Biochemist: The target is a SirA family protein from Desulfurococcus, possibly just one domain of it: MVIVVLQLDLTKAGGCSDNPLSRLISIIKEKENDEVEVTTTPEIIPQGLAQLLGNRYGYKVSVKTVENNRIIYVFKKS

The starting binder is a nanobody, numbered sequentially along its chain: QVQLQESGGGLVQAGGSLRLSCAASGRTSNIIMYGWFRQAPGTEREFVAAINKKNGKTYYADSVKGRFTISIDKAKNTVYLQMNSLKPEDTAVYYCAAASRTEPGEYRLYWGQGTQVTVSS

Backbone model:
Amino acid sequence: MVIVVLQLDLTKAGGCSDNPLSRLISIIKEKENDEVEVTTTPEIIPQGLAQLLGNRYGYKVSVKTVENNRIIYVFKKS
Amino acid sequence: QVQLQESGGGLVQAGGSLRLSCAASGRTSNIIMYGWFRQAPGTEREFVAAINKKNGKTYYADSVKGRFTISIDKAKNTVYLQMNSLKPEDTAVYYCAAASRTEPGEYRLYWGQGTQVTVSS
């Protein structure tokens, strides 16, 4: 079995109307990826919000890395 | 444990306003995030708004930005959703949610029972 990990960086600009939260939600809502690694900041996606979103869309959420102003969440299908 | 009780749902005409409340009780001191989600018939429950309990920072779905406002009364452990300029598309059951954290990496998630909002054209 090949596990595909989607890399999503919410700290990068996505356009004029970009909403980083909407980008994350659209990916996890479709459930096409077994695992999504999300590079972000606590201000963009706080840990409590990540947990609520993961729970609602069927993902277990863990923290891979925390560095000062940067956090990497791992959303794995549960 | 945390218990969440929603109130304030009802029937309202398009263009109108409605304010939802969610009273939290129990071990509320560990709550770090409140949120509102909604579920329209035939759809999955979707994110509406959230507020960071500590610093008050708010987060909104694109579909409600500028029309809905989430707020909190810390003294009452109550989170609100002010809904203005309501559209028929806002018709849904609205669910209150909370995330609590007792230790690093240990989260507990709580959901209310939901309150119906119906927006007539």

Structural biologist: All the structures here are predictions, and every verdict on binding is computed from them rather than measured.

Biochemist: Does E103P, in CDR3, make this a better binder?

Structural biologist: The binder's Glu103 has no stable contact with the target, and predicted binding is no different after the edit. Proline makes no lasting contact either, so this spot seems to tolerate losing a charge and gaining a stiffer backbone.

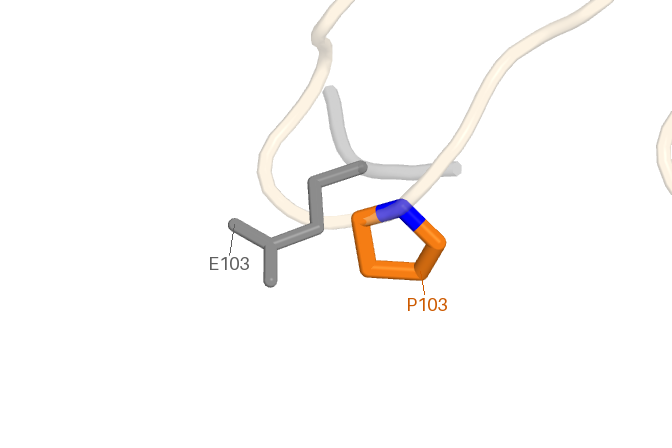
The E103P site, with no target residue close enough to draw; close-ups show the old side chain in gray, the new in orange and target residues in blue. Here and below, any dashes link polar atoms that lie close in one sampled model; only those that persist from model to model count as bonds in the text.

Biochemist: Is Y107A likely to make the binder stickier?

Structural biologist: Tyr107, in CDR3, hydrogen-bonds to the target's Gln47 and rests against its Gln51. The variant is predicted to be less sticky. Alanine keeps only the Gln51 contact, probably because a methyl group cannot span this stretch of helix as the ring does.

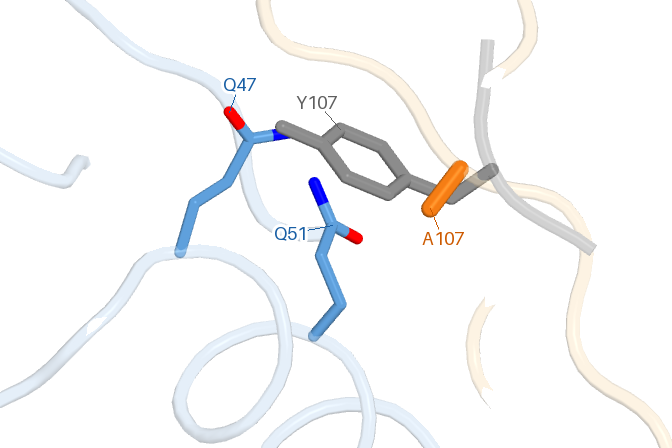
Y107A beside the target's Gln47 and Gln51.

Biochemist: Give me a call on Y59Q: keep, cut, or indifferent?

Structural biologist: Tyr59, in CDR2, hydrogen-bonds to the backbone of the target's Glu43 and lies against its Pro46 and Leu49. Cut; predicted binding worsens sharply. No reliable binding arrangement emerges. Glutamine can form hydrogen bonds, but presumably cannot replace a broad ring on that nonpolar patch.

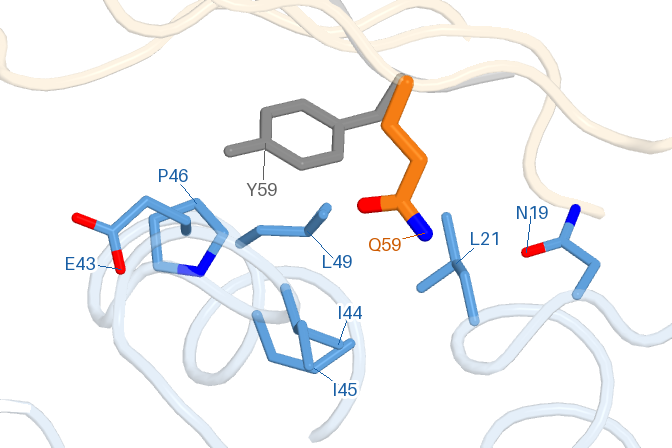
Y59Q laid onto the earlier design's pose, near target residues including Glu43, Pro46 and Leu49.

Biochemist: Suppose A99I were present. Would this become a poorer binder?

Structural biologist: Ala99, in CDR3, sits against the target's Gly48 and Leu52. Yes, a much poorer one in the prediction. Isoleucine touches Gln51 and Leu52, and the binder shifts. Its Phe37 leaves the target's Leu53, its Arg45 leaves Arg56, and its Tyr59 loses the bond to Glu43. Glycine lets a partner come very close to a helix, and the bulkier side chain probably prevents that approach.

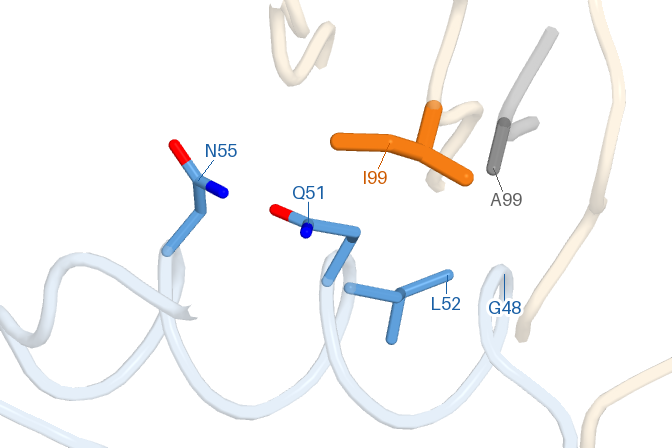
A99I with the target's Gly48, Gln51, Leu52 and Asn55.

Biochemist: I'm tempted to drop Y59S from the panel. Would that mean missing a better binder?

Structural biologist: This again replaces the tyrosine that contacts the target's Glu43, Pro46 and Leu49. No, drop it; predicted binding declines steeply. The model finds no convincing placement for the binder. Serine retains a hydroxyl, but likely lacks both the reach to Glu43 and the surface to cover the other two.

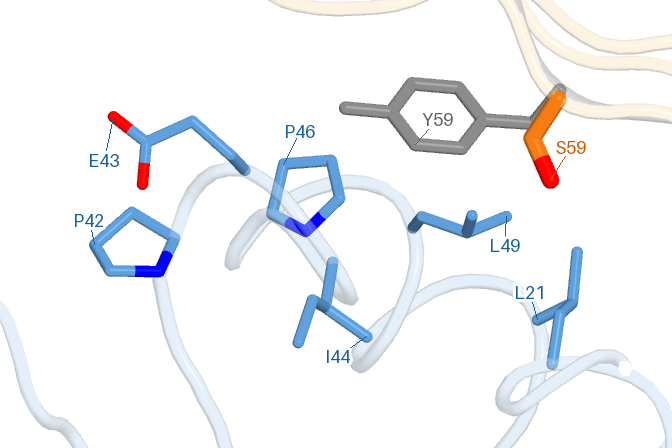
Y59S laid onto the earlier design's pose, near target residues including Glu43, Pro46 and Leu49.

Biochemist: Does I32T improve the binder?

Structural biologist: Ile32, in CDR1, leans on the target's Gly48. Yes, predicted binding improves, and this variant becomes the current lead. Threonine only grazes Gly48. The binder's Tyr107 now contacts that glycine while losing its hydrogen bond to Gln47, and the binder's Phe47 gains a backbone hydrogen bond to the target's Tyr57. A smaller, more polar residue may let the surfaces settle together differently.

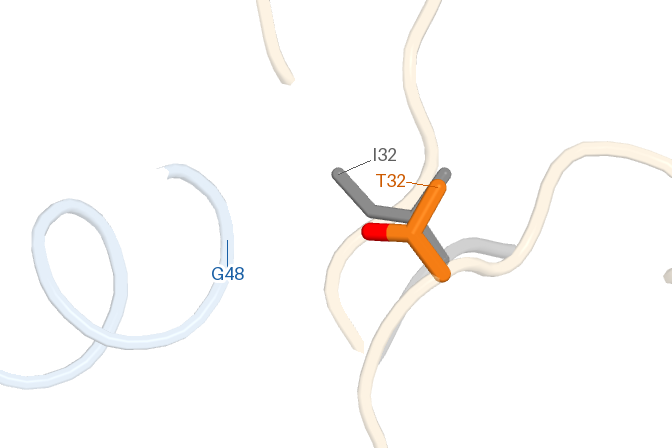
I32T next to the target's Gly48.

Biochemist: With Thr32 carried forward, is G105P likely to make it stickier?

Structural biologist: Gly105, in CDR3, just brushes the target's Gln47 and Gln51. No, predicted binding is essentially unchanged. Proline holds no consistent contact, which suggests those glancing touches contribute little.

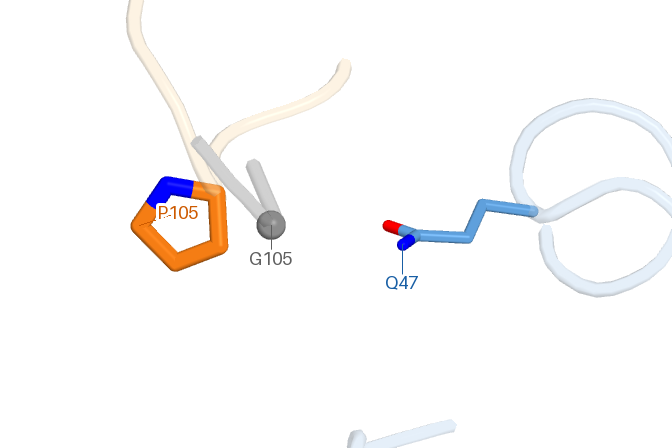
G105P near the target's Gln47.

Biochemist: What's your call on A97L: keep, cut, or indifferent?

Structural biologist: Ala97, at the base of CDR3, sits against the target's Leu52. Cut; predicted binding is far worse. There is no trustworthy pose to inspect. Leucine against leucine sounds favorable, but the space may only accommodate something small.

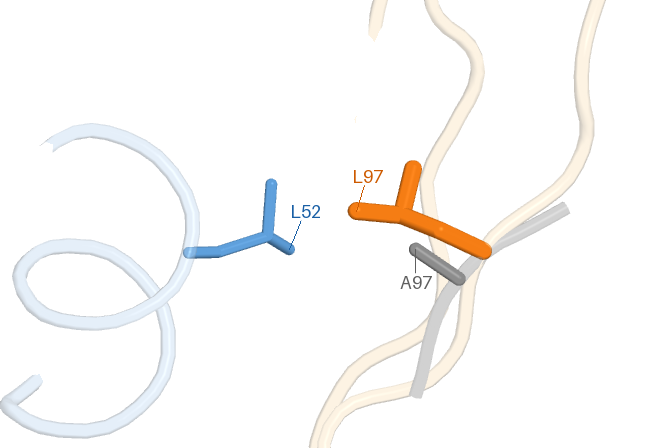
A97L beside the target's Leu52.

Biochemist: Suppose we had Y107L. Would binding be poorer?

Structural biologist: In the current lead, Tyr107 lies across the target's Gln47, Gly48 and Gln51. Yes, it is predicted to be poorer. Leucine reaches both glutamines but misses Gly48. Since alanine also falls short, and the lead manages without the Gln47 hydrogen bond, the ring's broad, flat face is probably what counts.

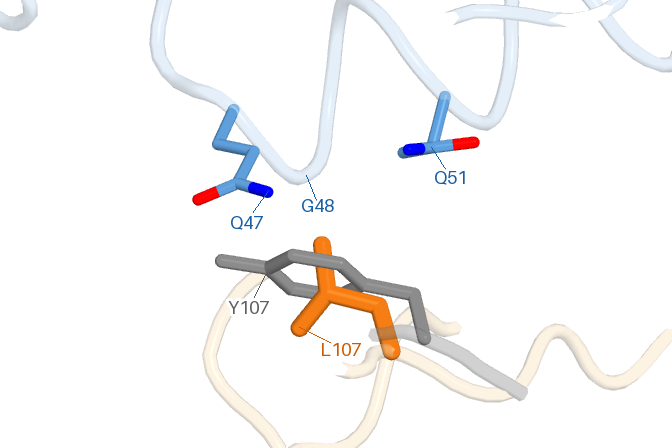
Y107L with the target's Gln47, Gly48 and Gln51.

Biochemist: If I drop R101Q from the panel, do I miss a better binder?

Structural biologist: Arg101, in CDR3, makes no persistent contact with the target. No, the variant is predicted to bind about the same. Glutamine skims the target's Gln47, apparently too lightly to matter.

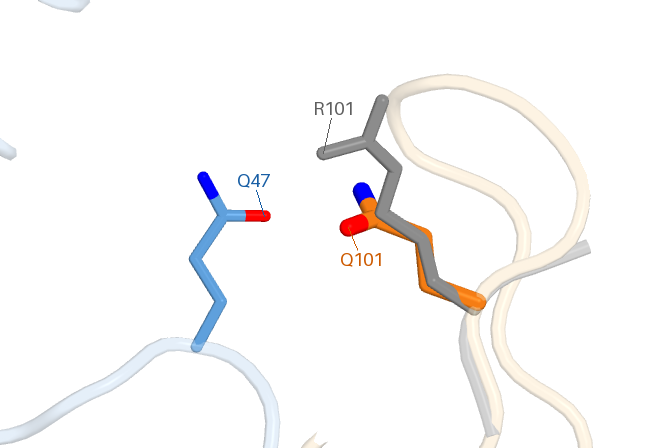
R101Q near the target's Gln47.

Biochemist: Does A98V make it a better binder?

Structural biologist: Ala98, in CDR3, has only marginal contact with the target's Leu52. No, the prediction is no different. Valine's contact is just as faint. Unlike its two neighbors, this side chain probably points away from the tightest part of the interface.

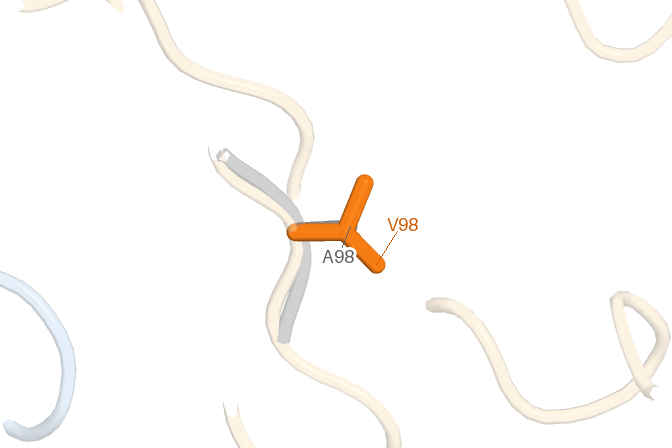
The A98V site, with no target residue close enough to draw.

Biochemist: Is L109V likely to make it stickier?

Structural biologist: Leu109, in CDR3, nestles against the target's Gln51, Leu52 and Asn55. Yes, it is predicted to be stickier, and this variant is now the current lead. Valine keeps all three contacts, while the binder's Met33 picks up Leu52, a contact present at the start but missing from the previous lead. The shorter side chain may let the helix sit more snugly while preserving nonpolar cover.

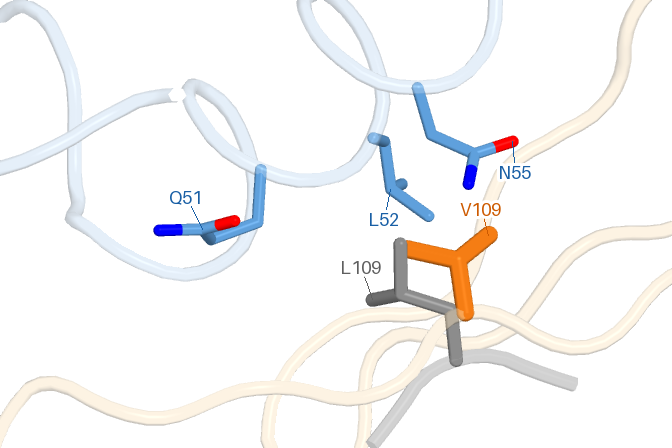
L109V against the target's Gln51, Leu52 and Asn55.

Biochemist: Now that the lead carries I32T+L109V, give me a call on R101Q in this background.

Structural biologist: Arg101 still has no regular partner on the target. Indifferent; predicted binding is flat. Glutamine again only grazes the target's Gln47, so the positive charge appears dispensable in both backgrounds.

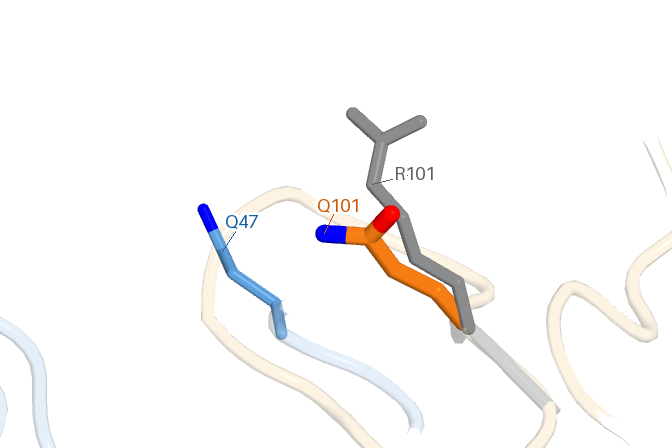
R101Q and the target's Gln47.

Biochemist: Suppose M33F were present. Would the binder be poorer for it?

Structural biologist: Met33, in CDR1, fits among the target's Pro46, Gly48, Leu49 and Leu52. Yes, far poorer by prediction. Phenylalanine keeps the first three but loses Leu52. The binder's Tyr107 also comes off Gly48 and its Val109 off Gln51, although its Lys57 gains a hydrogen bond to the backbone of Glu43. A rigid ring probably cannot follow this surface as flexible methionine does.

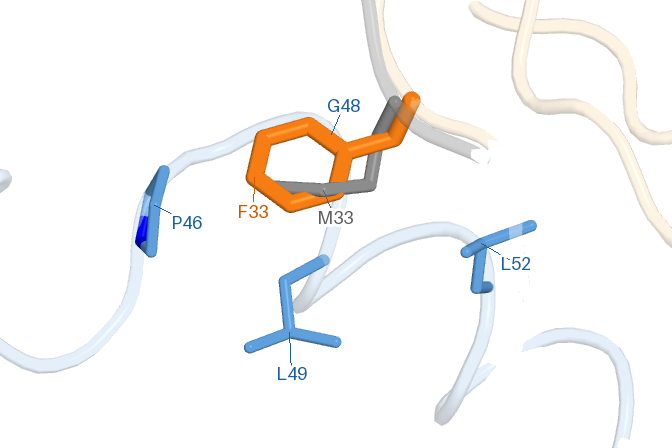
M33F among the target's Pro46, Gly48, Leu49 and Leu52.

Biochemist: Would leaving Y59D off the panel mean missing a better binder?

Structural biologist: Tyr59 still bonds to the backbone of the target's Glu43 and covers its Pro46 and Leu49. No, drop it; predicted binding falls a long way. Aspartate touches Leu21 and Leu49, giving up Pro46 and the hydrogen bond. The binder's Lys57 bonds to the Glu43 backbone instead, but its Tyr107 loses Gly48 and its Val109 loses Gln51. A charge suits leucines poorly, though the results with glutamine and serine suggest the missing ring is the common problem.

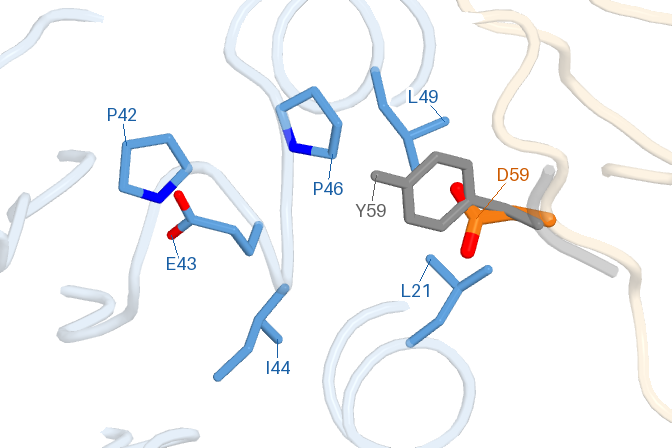
Y59D near target residues including Leu21, Glu43, Pro46 and Leu49.

Biochemist: Does G56S make this a better binder?

Structural biologist: Gly56, in CDR2, has no sustained contact with the target. No, predicted binding is about the same. Serine finds no partner either, so a small addition here seems to be of little consequence.

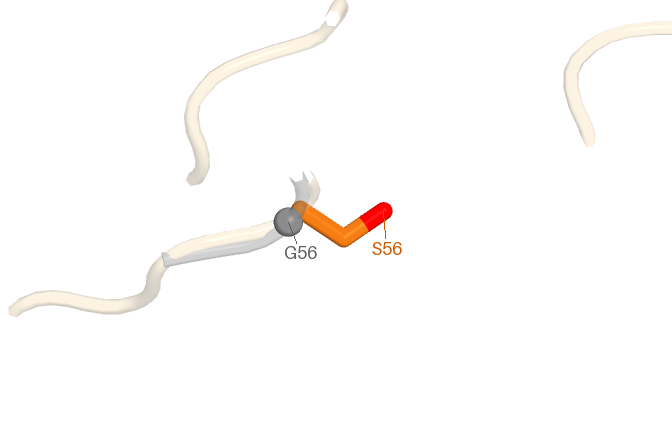
The G56S site, with no target residue close enough to draw.

Biochemist: Which design comes out best overall?

Structural biologist: The one with I32T+L109V, which is predicted to bind far better than the starting nanobody and has a confidently modelled interface. Its sequence is: QVQLQESGGGLVQAGGSLRLSCAASGRTSNITMYGWFRQAPGTEREFVAAINKKNGKTYYADSVKGRFTISIDKAKNTVYLQMNSLKPEDTAVYYCAAASRTEPGEYRVYWGQGTQVTVSS

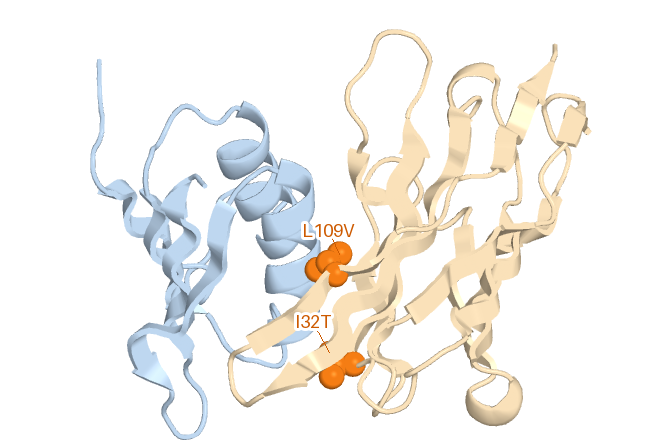
The final complex, with the target in pale blue, the binder in pale orange and the side chains changed by I32T+L109V as orange spheres.

Biochemist: So what does this target want from a binder?

Structural biologist: The predictions favor a close fit along the target's helix from Gln47 to Arg56 and the loop just before it. On the binder, they favor tyrosine at 59, covering Pro46 and Leu49 while bonding to the Glu43 backbone, and another at 107, lying across Gln47, Gly48 and Gln51. They prefer flexible methionine to phenylalanine at 33, and small alanines at 97 and 99, facing Leu52. Modest trimming helps at 32 and 109, with threonine and valine.

The binder's framework also carries part of the modelled interface, though no variant tests it. Its Phe37 and Phe47 cover a nonpolar surface made of the target's Leu21, Ile25, Leu49, Leu52 and Leu53. Its Glu44 forms a salt bridge with the target's Arg56, which Arg45 and Trp111 also contact. Its Trp111 hydrogen-bonds to Asn55, and its Asp62 to Asn19 and Ser22.

The edits tried at binder positions 56, 98, 101, 103 and 105 make little predicted difference. What the predictions disfavor is replacing the ring at 59 or 107 with a smaller side chain, or adding bulk at 33, 97 or 99, where even a hydrophobic residue seems to spoil the fit.